Interviewer: The target is a TonB C-terminal domain-containing protein from Sphingomonadales, possibly just one domain of it. Its sequence is: MRVLMVLLGLAGAAPATAATTWPEAASGALRAAQAMPRSAVVRHATCVARVRVAVDGNGLITRYDIVKPCAEPILTRSTDELFFKVGQLPPPPARRPASLEIEVRWPPKG

The starting binder is a nanobody: QVQLVESGGGLVQAGGSLRLSCAASGFTSDLGTMAWFRRAPGKEREFVAAIHLSTRVTFYTDSVKGRFTISRDHAKNTVSLQMNSLRPEDTAVYYCAALRGYSFSVTDDDYDYWGQGTRVTVSA

Predicted starting complex, target first:
Amino acid sequence: MRVLMVLLGLAGAAPATAATTWPEAASGALRAAQAMPRSAVVRHATCVARVRVAVDGNGLITRYDIVKPCAEPILTRSTDELFFKVGQLPPPPARRPASLEIEVRWPPKG
Amino acid sequence: QVQLVESGGGLVQAGGSLRLSCAASGFTSDLGTMAWFRRAPGKEREFVAAIHLSTRVTFYTDSVKGRFTISRDHAKNTVSLQMNSLRPEDTAVYYCAALRGYSFSVTDDDYDYWGQGTRVTVSA
């Protein structure tokens, strides 16, 4: 009984099968648009930038601010350009305006 | 300290055009975004357009898309707003604003520096 319930529970409702949260969907959309600048690749530069971002109900970016920049200036600029280029994130829950603080990793990592 | 000075406002008939300019002076090297806001009589100040200075990527409020163009003169610390097909509802005081660092906002309270404004009146 316990083994069957664990298999059914883990397969059907286990935390590993939980739906993608909006922060995860937003991070995925940003990661998909990232590209390492060539000079940063050559220097093996890395960073985890932190960005505060706000969207309207359709996911249009209405505000962002890089609150933790990169030590390498080119990666901070790449983070800035990423948000302006993307312009829109996945729609937030219930299509209500929302904000979050998001980490942008350089190099991008799946 | 940064100072922003707008120019180019005036009176124009509906369907006409005006070009606004904003000259930035002082410690401008860390400015990331410049924007135009406007305040119509009896209304709150609203976002019009922004330009990301390093990439020149632009953003517009819906009511001005296709009619207004924001641009940067790289040889000068000047941002311009070309306003075409003007309508009476475009009547407002237009303000230039600037954000330092790696930021963007459509909300006026987030901007670090402001000009004094230039009046645009569009007659029917």

Where does it sit?

Designer: It lies across a target helix, from Thr76 to Lys85, and a strand, from Thr62 to Ile66. Numbering runs sequentially along each chain, with no antibody scheme. The binder's CDR2 loop meets the helix through His52, Thr55 and Val57, while CDR3 follows the strand and also reaches the helix. However believable they look, all these structures and binding effects are computed, not measured.

Interviewer: The first round tries p.Ser105Met in CDR3. What happens?

Designer: Predicted affinity falls. The binder's Ser105 only grazes target Thr62 and Arg63, and the methionine variant cannot be placed reliably, so the contacts leave the loss unexplained. The starting design remains the template, the best so far, which changes only when a variant beats it.

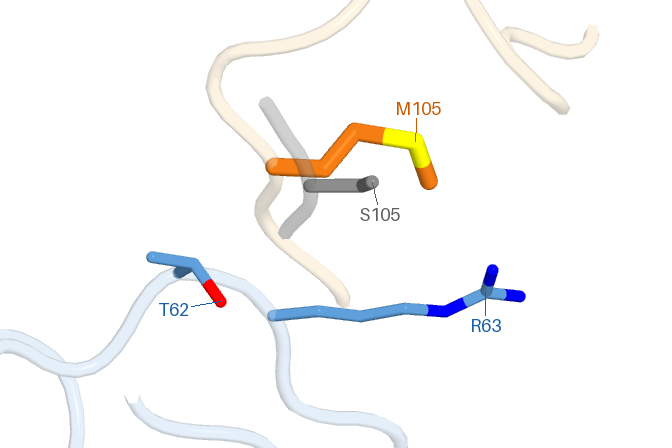
Mutation p.Ser105Met is shown with the old side chain gray, the new one orange, and target Thr62 and Arg63 blue. The close-ups each come from a single predicted structure, whose polar contacts are dashed; the text counts only contacts that most of the models share.

Interviewer: What about p.Ser103Glu, in the same loop?

Designer: It is predicted to weaken binding. The serine sits lightly against target Tyr64, Asp65 and Asp80. Glutamate yields no dependable pose, but a longer, negative side chain plausibly fits poorly near two aspartates.

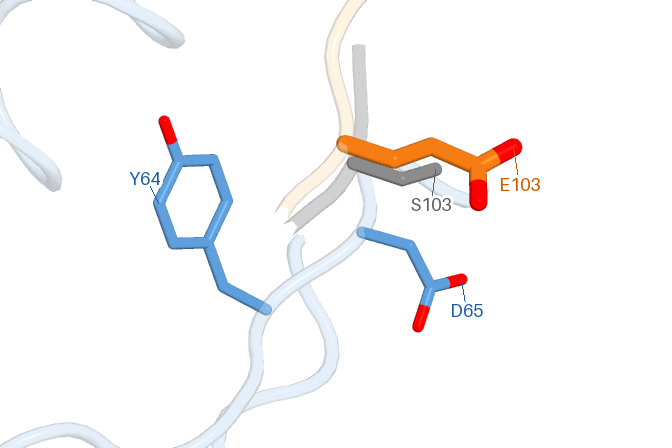
Mutation p.Ser103Glu appears with target Tyr64 and Asp65.

Interviewer: And p.His52Met, in CDR2?

Designer: Predicted affinity is essentially unchanged, so the template stays. Histidine hydrogen-bonds to target Asp80 and rests against it and Phe84, whereas methionine just brushes Asp80. Other contacts shift, perhaps compensating: binder Thr55 moves from target Glu81 to Arg77, and binder Tyr102 trades target Asp80 for Pro69.

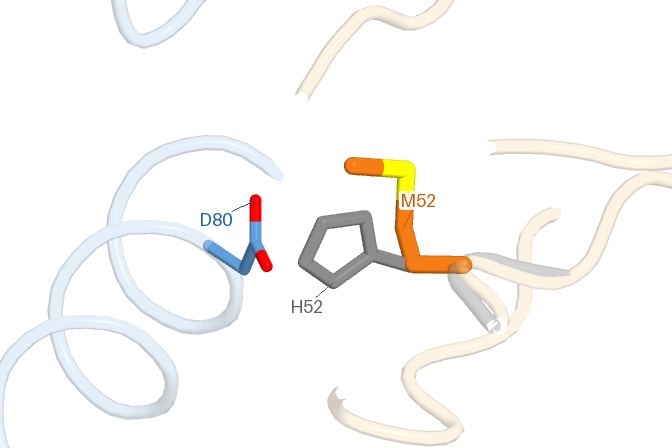
Mutation p.His52Met is shown near target Asp80, with the old binder laid onto the new pose.

Interviewer: How does p.Tyr102Trp fare in CDR3?

Designer: The variant is predicted to bind worse. Tyrosine nestles against target Ile66, Thr76, Arg77 and Asp80, with a backbone hydrogen bond to Ile66. Tryptophan's placement is uncertain; its larger ring may not fit between strand and helix.

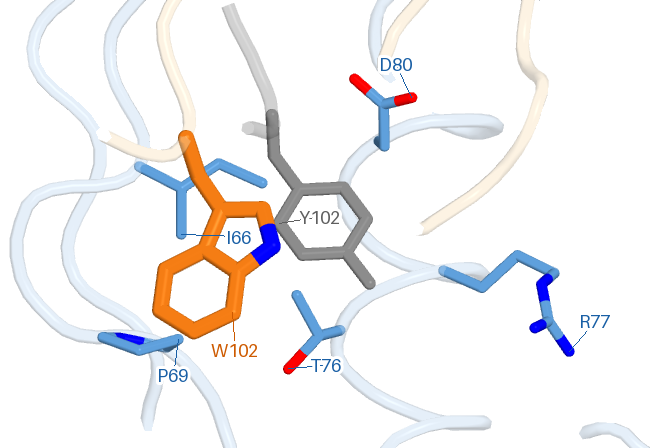
Target Ile66, Pro69, Thr76, Arg77 and Asp80 are drawn around p.Tyr102Trp.

Interviewer: What if p.Phe104Ser and p.Asp110Glu come together in CDR3?

Designer: Predicted affinity decreases. Binder Phe104 lies against target Thr62, Tyr64 and Phe84, and binder Asp110 forms a salt bridge with target Arg63. Removing the ring or lengthening the acid could each hurt, but the variant has no trustworthy pose and the effects cannot be separated.

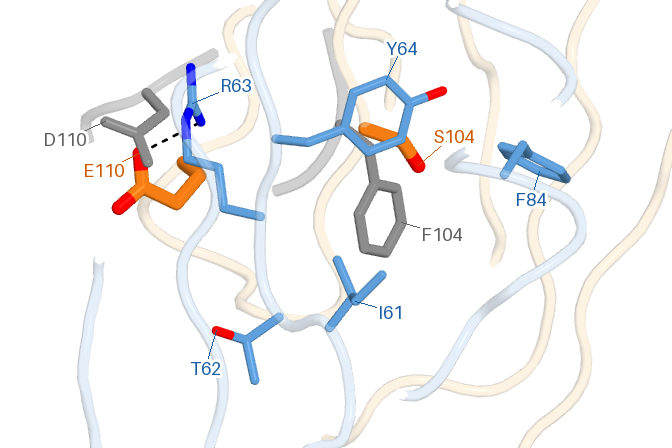
Mutations p.Phe104Ser and p.Asp110Glu appear with target Ile61 to Tyr64 and Phe84.

Interviewer: And p.Phe104Tyr alone?

Designer: That is predicted to diminish binding. Phenylalanine contacts two target aromatics and pairs its backbone with target Tyr64. The new contacts are unresolved, though the added hydroxyl may lack room or a polar partner.

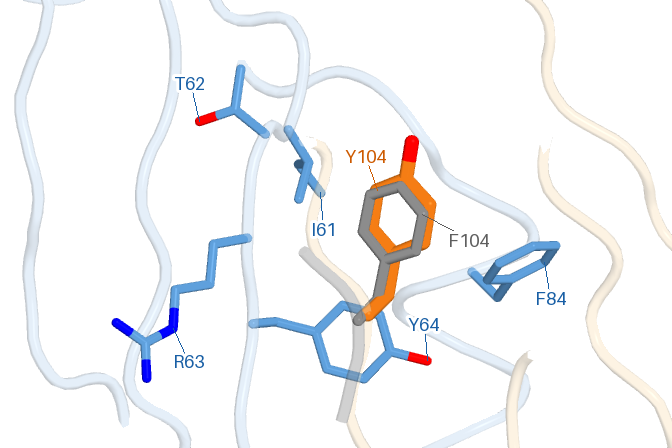
Mutation p.Phe104Tyr is shown beside target Ile61 to Tyr64 and Phe84.

Interviewer: The next round combines p.Ser103Thr and p.Phe104Met. What follows?

Designer: Predicted affinity falls, and no clear pose emerges. Threonine adds a branch near target Asp65 and Asp80, while methionine replaces the flat ring against target Tyr64 and Phe84. Either could be responsible.

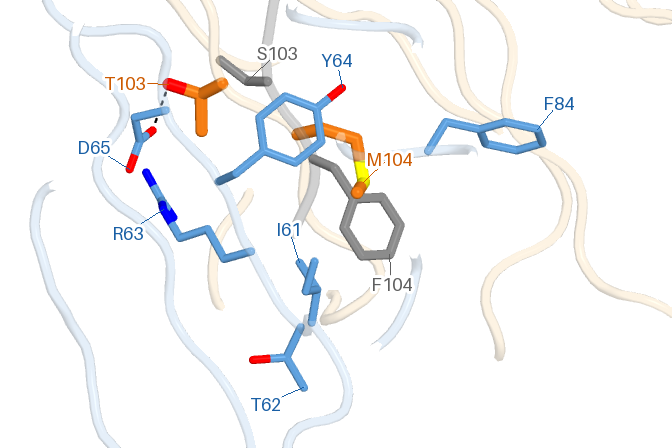
Mutations p.Ser103Thr and p.Phe104Met appear with target Ile61 to Asp65 and Phe84.

Interviewer: What about p.Thr33Asn in CDR1, with p.Ser105Asp?

Designer: The pair is predicted to weaken binding. Both original residues make only glancing contact, the threonine with target Phe84 and the serine with target Thr62 and Arg63. Without a reliable model of the variant, the cause stays open.

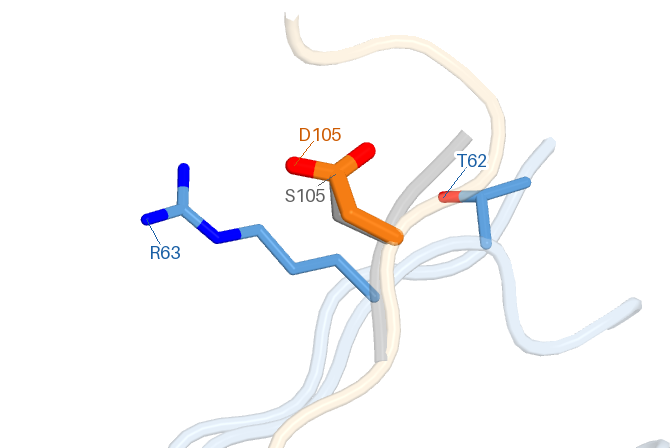
Mutation p.Ser105Asp is shown beside target Thr62 and Arg63.

Interviewer: How does p.Ser103Gly fare?

Designer: Predicted affinity rises sharply, and this becomes the template. Where serine merely skims the target, glycine hydrogen-bonds through its backbone to target Asp80. Having no side chain probably lets the loop bend or settle closer to that acid. Binder His52 also gains contact with target Glu81, although binder Tyr102 loses its backbone bond to target Ile66.

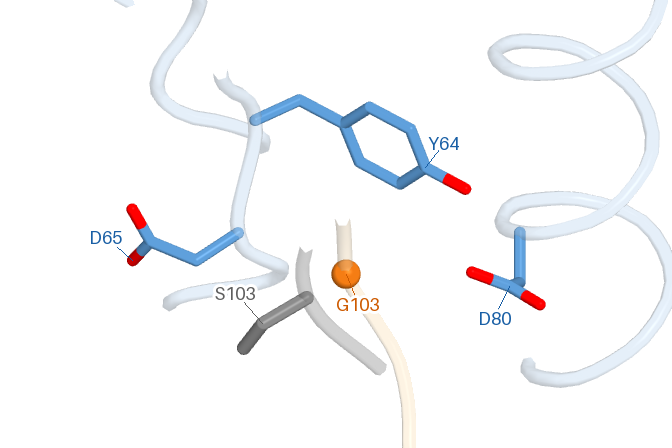
Mutation p.Ser103Gly appears with target Tyr64, Asp65 and Asp80.

Interviewer: On that template, what does p.Ser105Leu do?

Designer: The variant is predicted to bind far worse. The serine now rests against target Arg63, and leucine leaves no convincing pose. As with methionine, the side chain may be too large for this spot beside the strand.

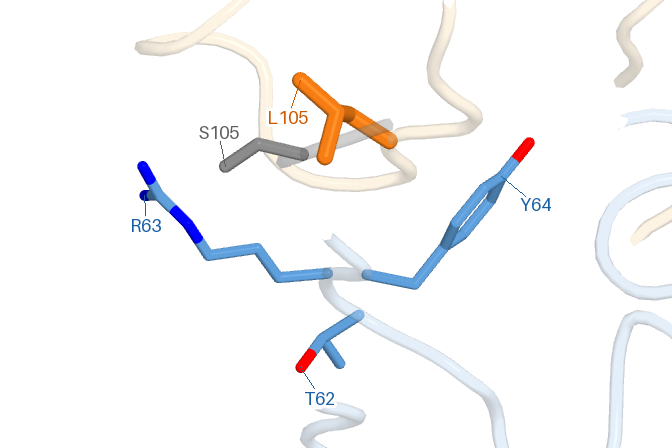
Target Thr62, Arg63 and Tyr64 are drawn beside p.Ser105Leu.

Interviewer: And p.Phe104Val?

Designer: Predicted affinity decreases steeply. The variant's contacts are uncertain, but valine is probably too short to span target Thr62, Tyr64 and Phe84 as phenylalanine does. Being hydrophobic seems insufficient here.

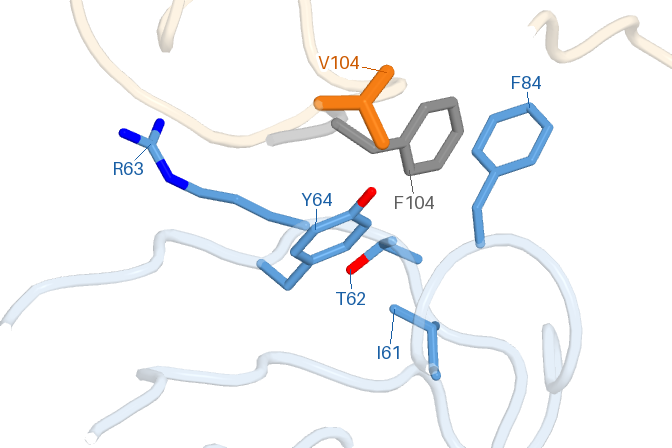
Mutation p.Phe104Val appears with target Ile61 to Tyr64 and Phe84.

Interviewer: What comes of p.Tyr102Asp?

Designer: It is predicted to diminish binding greatly, and the complex cannot be modelled with confidence. Aspartate removes the ring that covers target Ile66, Thr76, Arg77 and Asp80, and its charge may also repel Asp80.

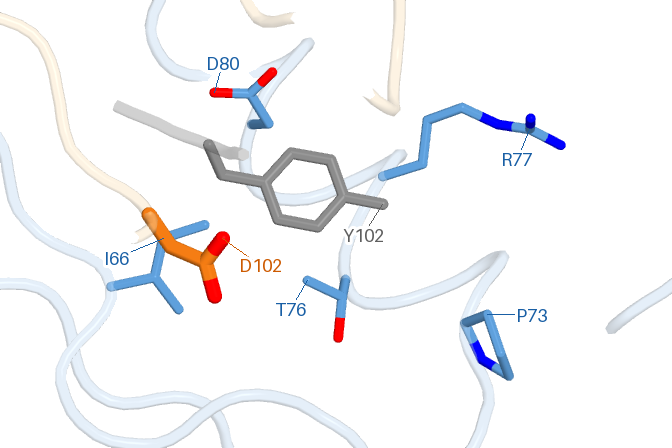
Target Ile66, Pro73, Thr76, Arg77 and Asp80 are drawn around p.Tyr102Asp.

Interviewer: What about p.Phe59His in CDR2, with p.Thr107Arg in CDR3?

Designer: Together they are predicted to strengthen binding, and both enter the template. Phenylalanine leans on target Leu60, whereas histidine lightly touches Leu60, Ile61, Phe84 and Gly87. Threonine has no lasting contact, while the new arginine lies against target Arg63 despite their like charges. Binder Thr33 gains packing with target Phe84, and binder Ser105 loses its packing with Arg63. These contacts do not clearly explain the gain, and neither mutation can take sole credit.

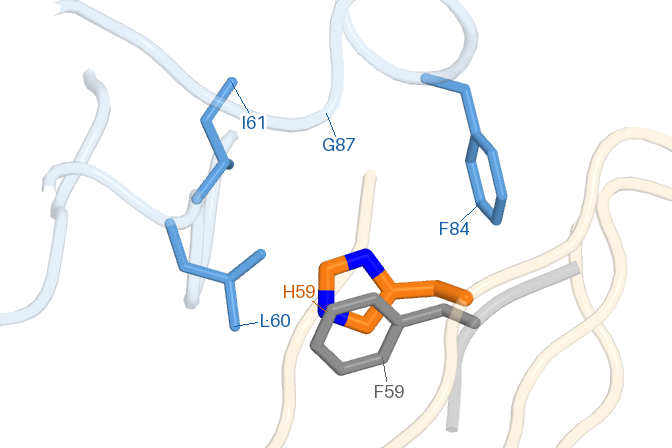
Mutation p.Phe59His is shown with target Leu60, Ile61, Phe84 and Gly87.

Interviewer: And p.Gly32Tyr, in CDR1?

Designer: Predicted affinity increases, so it is carried forward. Glycine makes no consistent contact, and tyrosine only just reaches target Asp80. That explains little, although replacing a flexible glycine might steady the loop.

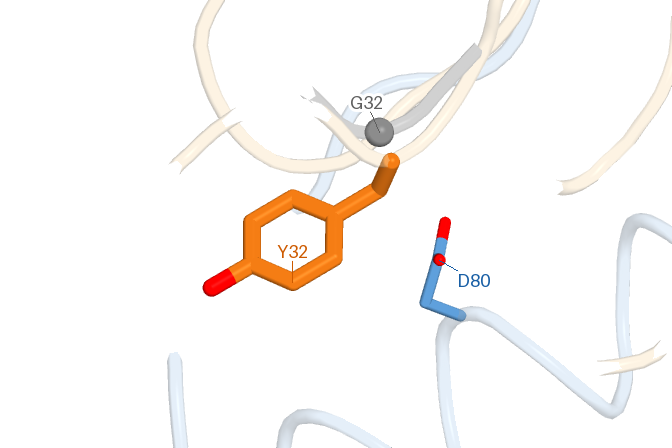
Mutation p.Gly32Tyr appears near target Asp80.

Interviewer: What does p.Thr55Tyr do in CDR2?

Designer: It is predicted to weaken binding severely. Both side chains lie against target Glu81, and binder Val57 even gains contact with target Lys85. The contacts do not account for the loss; the bulky ring may sit awkwardly against the helix.

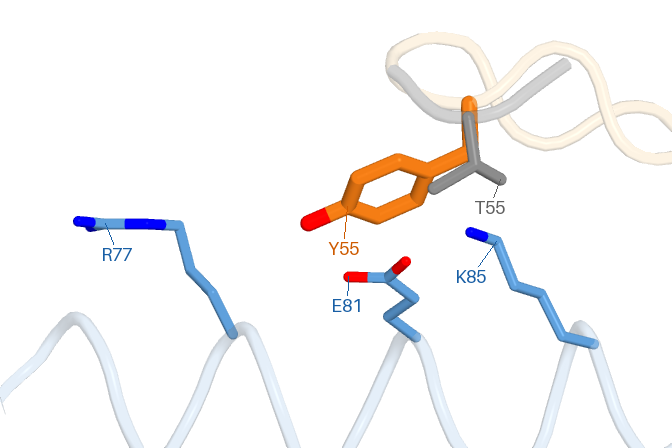
Target Arg77, Glu81 and Lys85 are drawn beside p.Thr55Tyr.

Interviewer: How about p.Tyr102Leu?

Designer: Predicted affinity falls. Leucine keeps contact with target Thr76 and Asp80 but gives up Ile66 and Arg77. It apparently covers only part of the surface that tyrosine bridges.

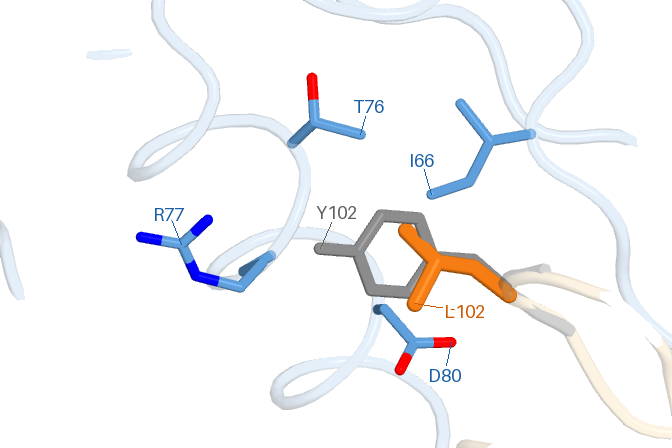
Mutation p.Tyr102Leu appears with target Ile66, Thr76, Arg77 and Asp80.

Interviewer: And p.His52Arg with p.Val57Gly, both in CDR2?

Designer: This variant is predicted to bind worse. Arginine replaces histidine's hydrogen bond to target Asp80 with a salt bridge, bonds to Tyr64 and keeps Phe84, but loses Glu81. Glycine gives up most of valine's contact with Phe84. Binder His59, which in the template now hydrogen-bonds to the backbone of target Phe84, switches to that of Ile61. Losses around Phe84 may outweigh the new bonds, though neither mutation is isolated.

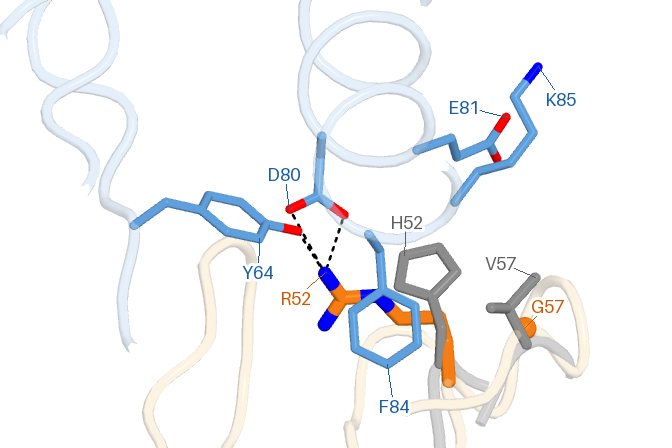
Mutations p.His52Arg and p.Val57Gly are shown with target Tyr64, Asp80, Glu81, Phe84 and Lys85.

Interviewer: What happens with p.His59Tyr and p.Ser105Glu?

Designer: Predicted affinity decreases sharply, with no dependable pose. In the template, the histidine rests on target Phe84 and bonds to its backbone, and the serine again lies against target Arg63. Either larger replacement could disturb that fit, even though glutamate's charge complements arginine.

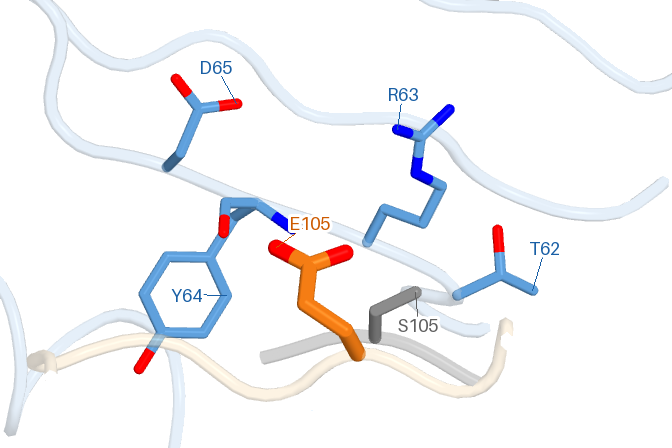
Mutation p.Ser105Glu appears with target Thr62 to Asp65, the variant laid onto the earlier design's pose.

Interviewer: Which design is best overall?

Designer: The one carrying p.Gly32Tyr, p.Phe59His, p.Ser103Gly and p.Thr107Arg. It is predicted to bind far better than the start, with a confidently modelled interface. Its sequence is: QVQLVESGGGLVQAGGSLRLSCAASGFTSDLYTMAWFRRAPGKEREFVAAIHLSTRVTHYTDSVKGRFTISRDHAKNTVSLQMNSLRPEDTAVYYCAALRGYGFSVRDDDYDYWGQGTRVTVSA

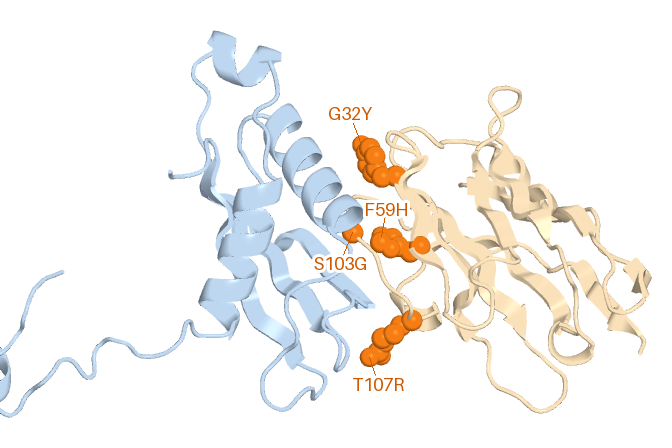
The whole final complex shows the target pale blue, the binder pale orange, and side chains differing from the start as orange spheres.

Interviewer: So what does this target want from a binder?

Designer: The predictions favor a closely fitted CDR3. Binder Tyr102 and Phe104 bridge the target's strand and helix, and Gly103 between them offers its backbone to target Asp80. Binder Phe104 and Val106 pair their backbones with the strand, while a small Ser105 and an acidic Asp110 meet target Arg63.

Around target Phe84, the favored design places binder Thr33, His52, Val57 and His59, with methionine about equally acceptable at position 52. Tyrosine is favored over glycine at binder position 32, and His59 and Arg107 are supported only as a pair.

The predictions argue against larger side chains at binder positions 55, 103 and 105, and against replacing the rings at 102 or 104, even with the related aromatics tried. Fit appears to matter more here than added bulk or extra contacts.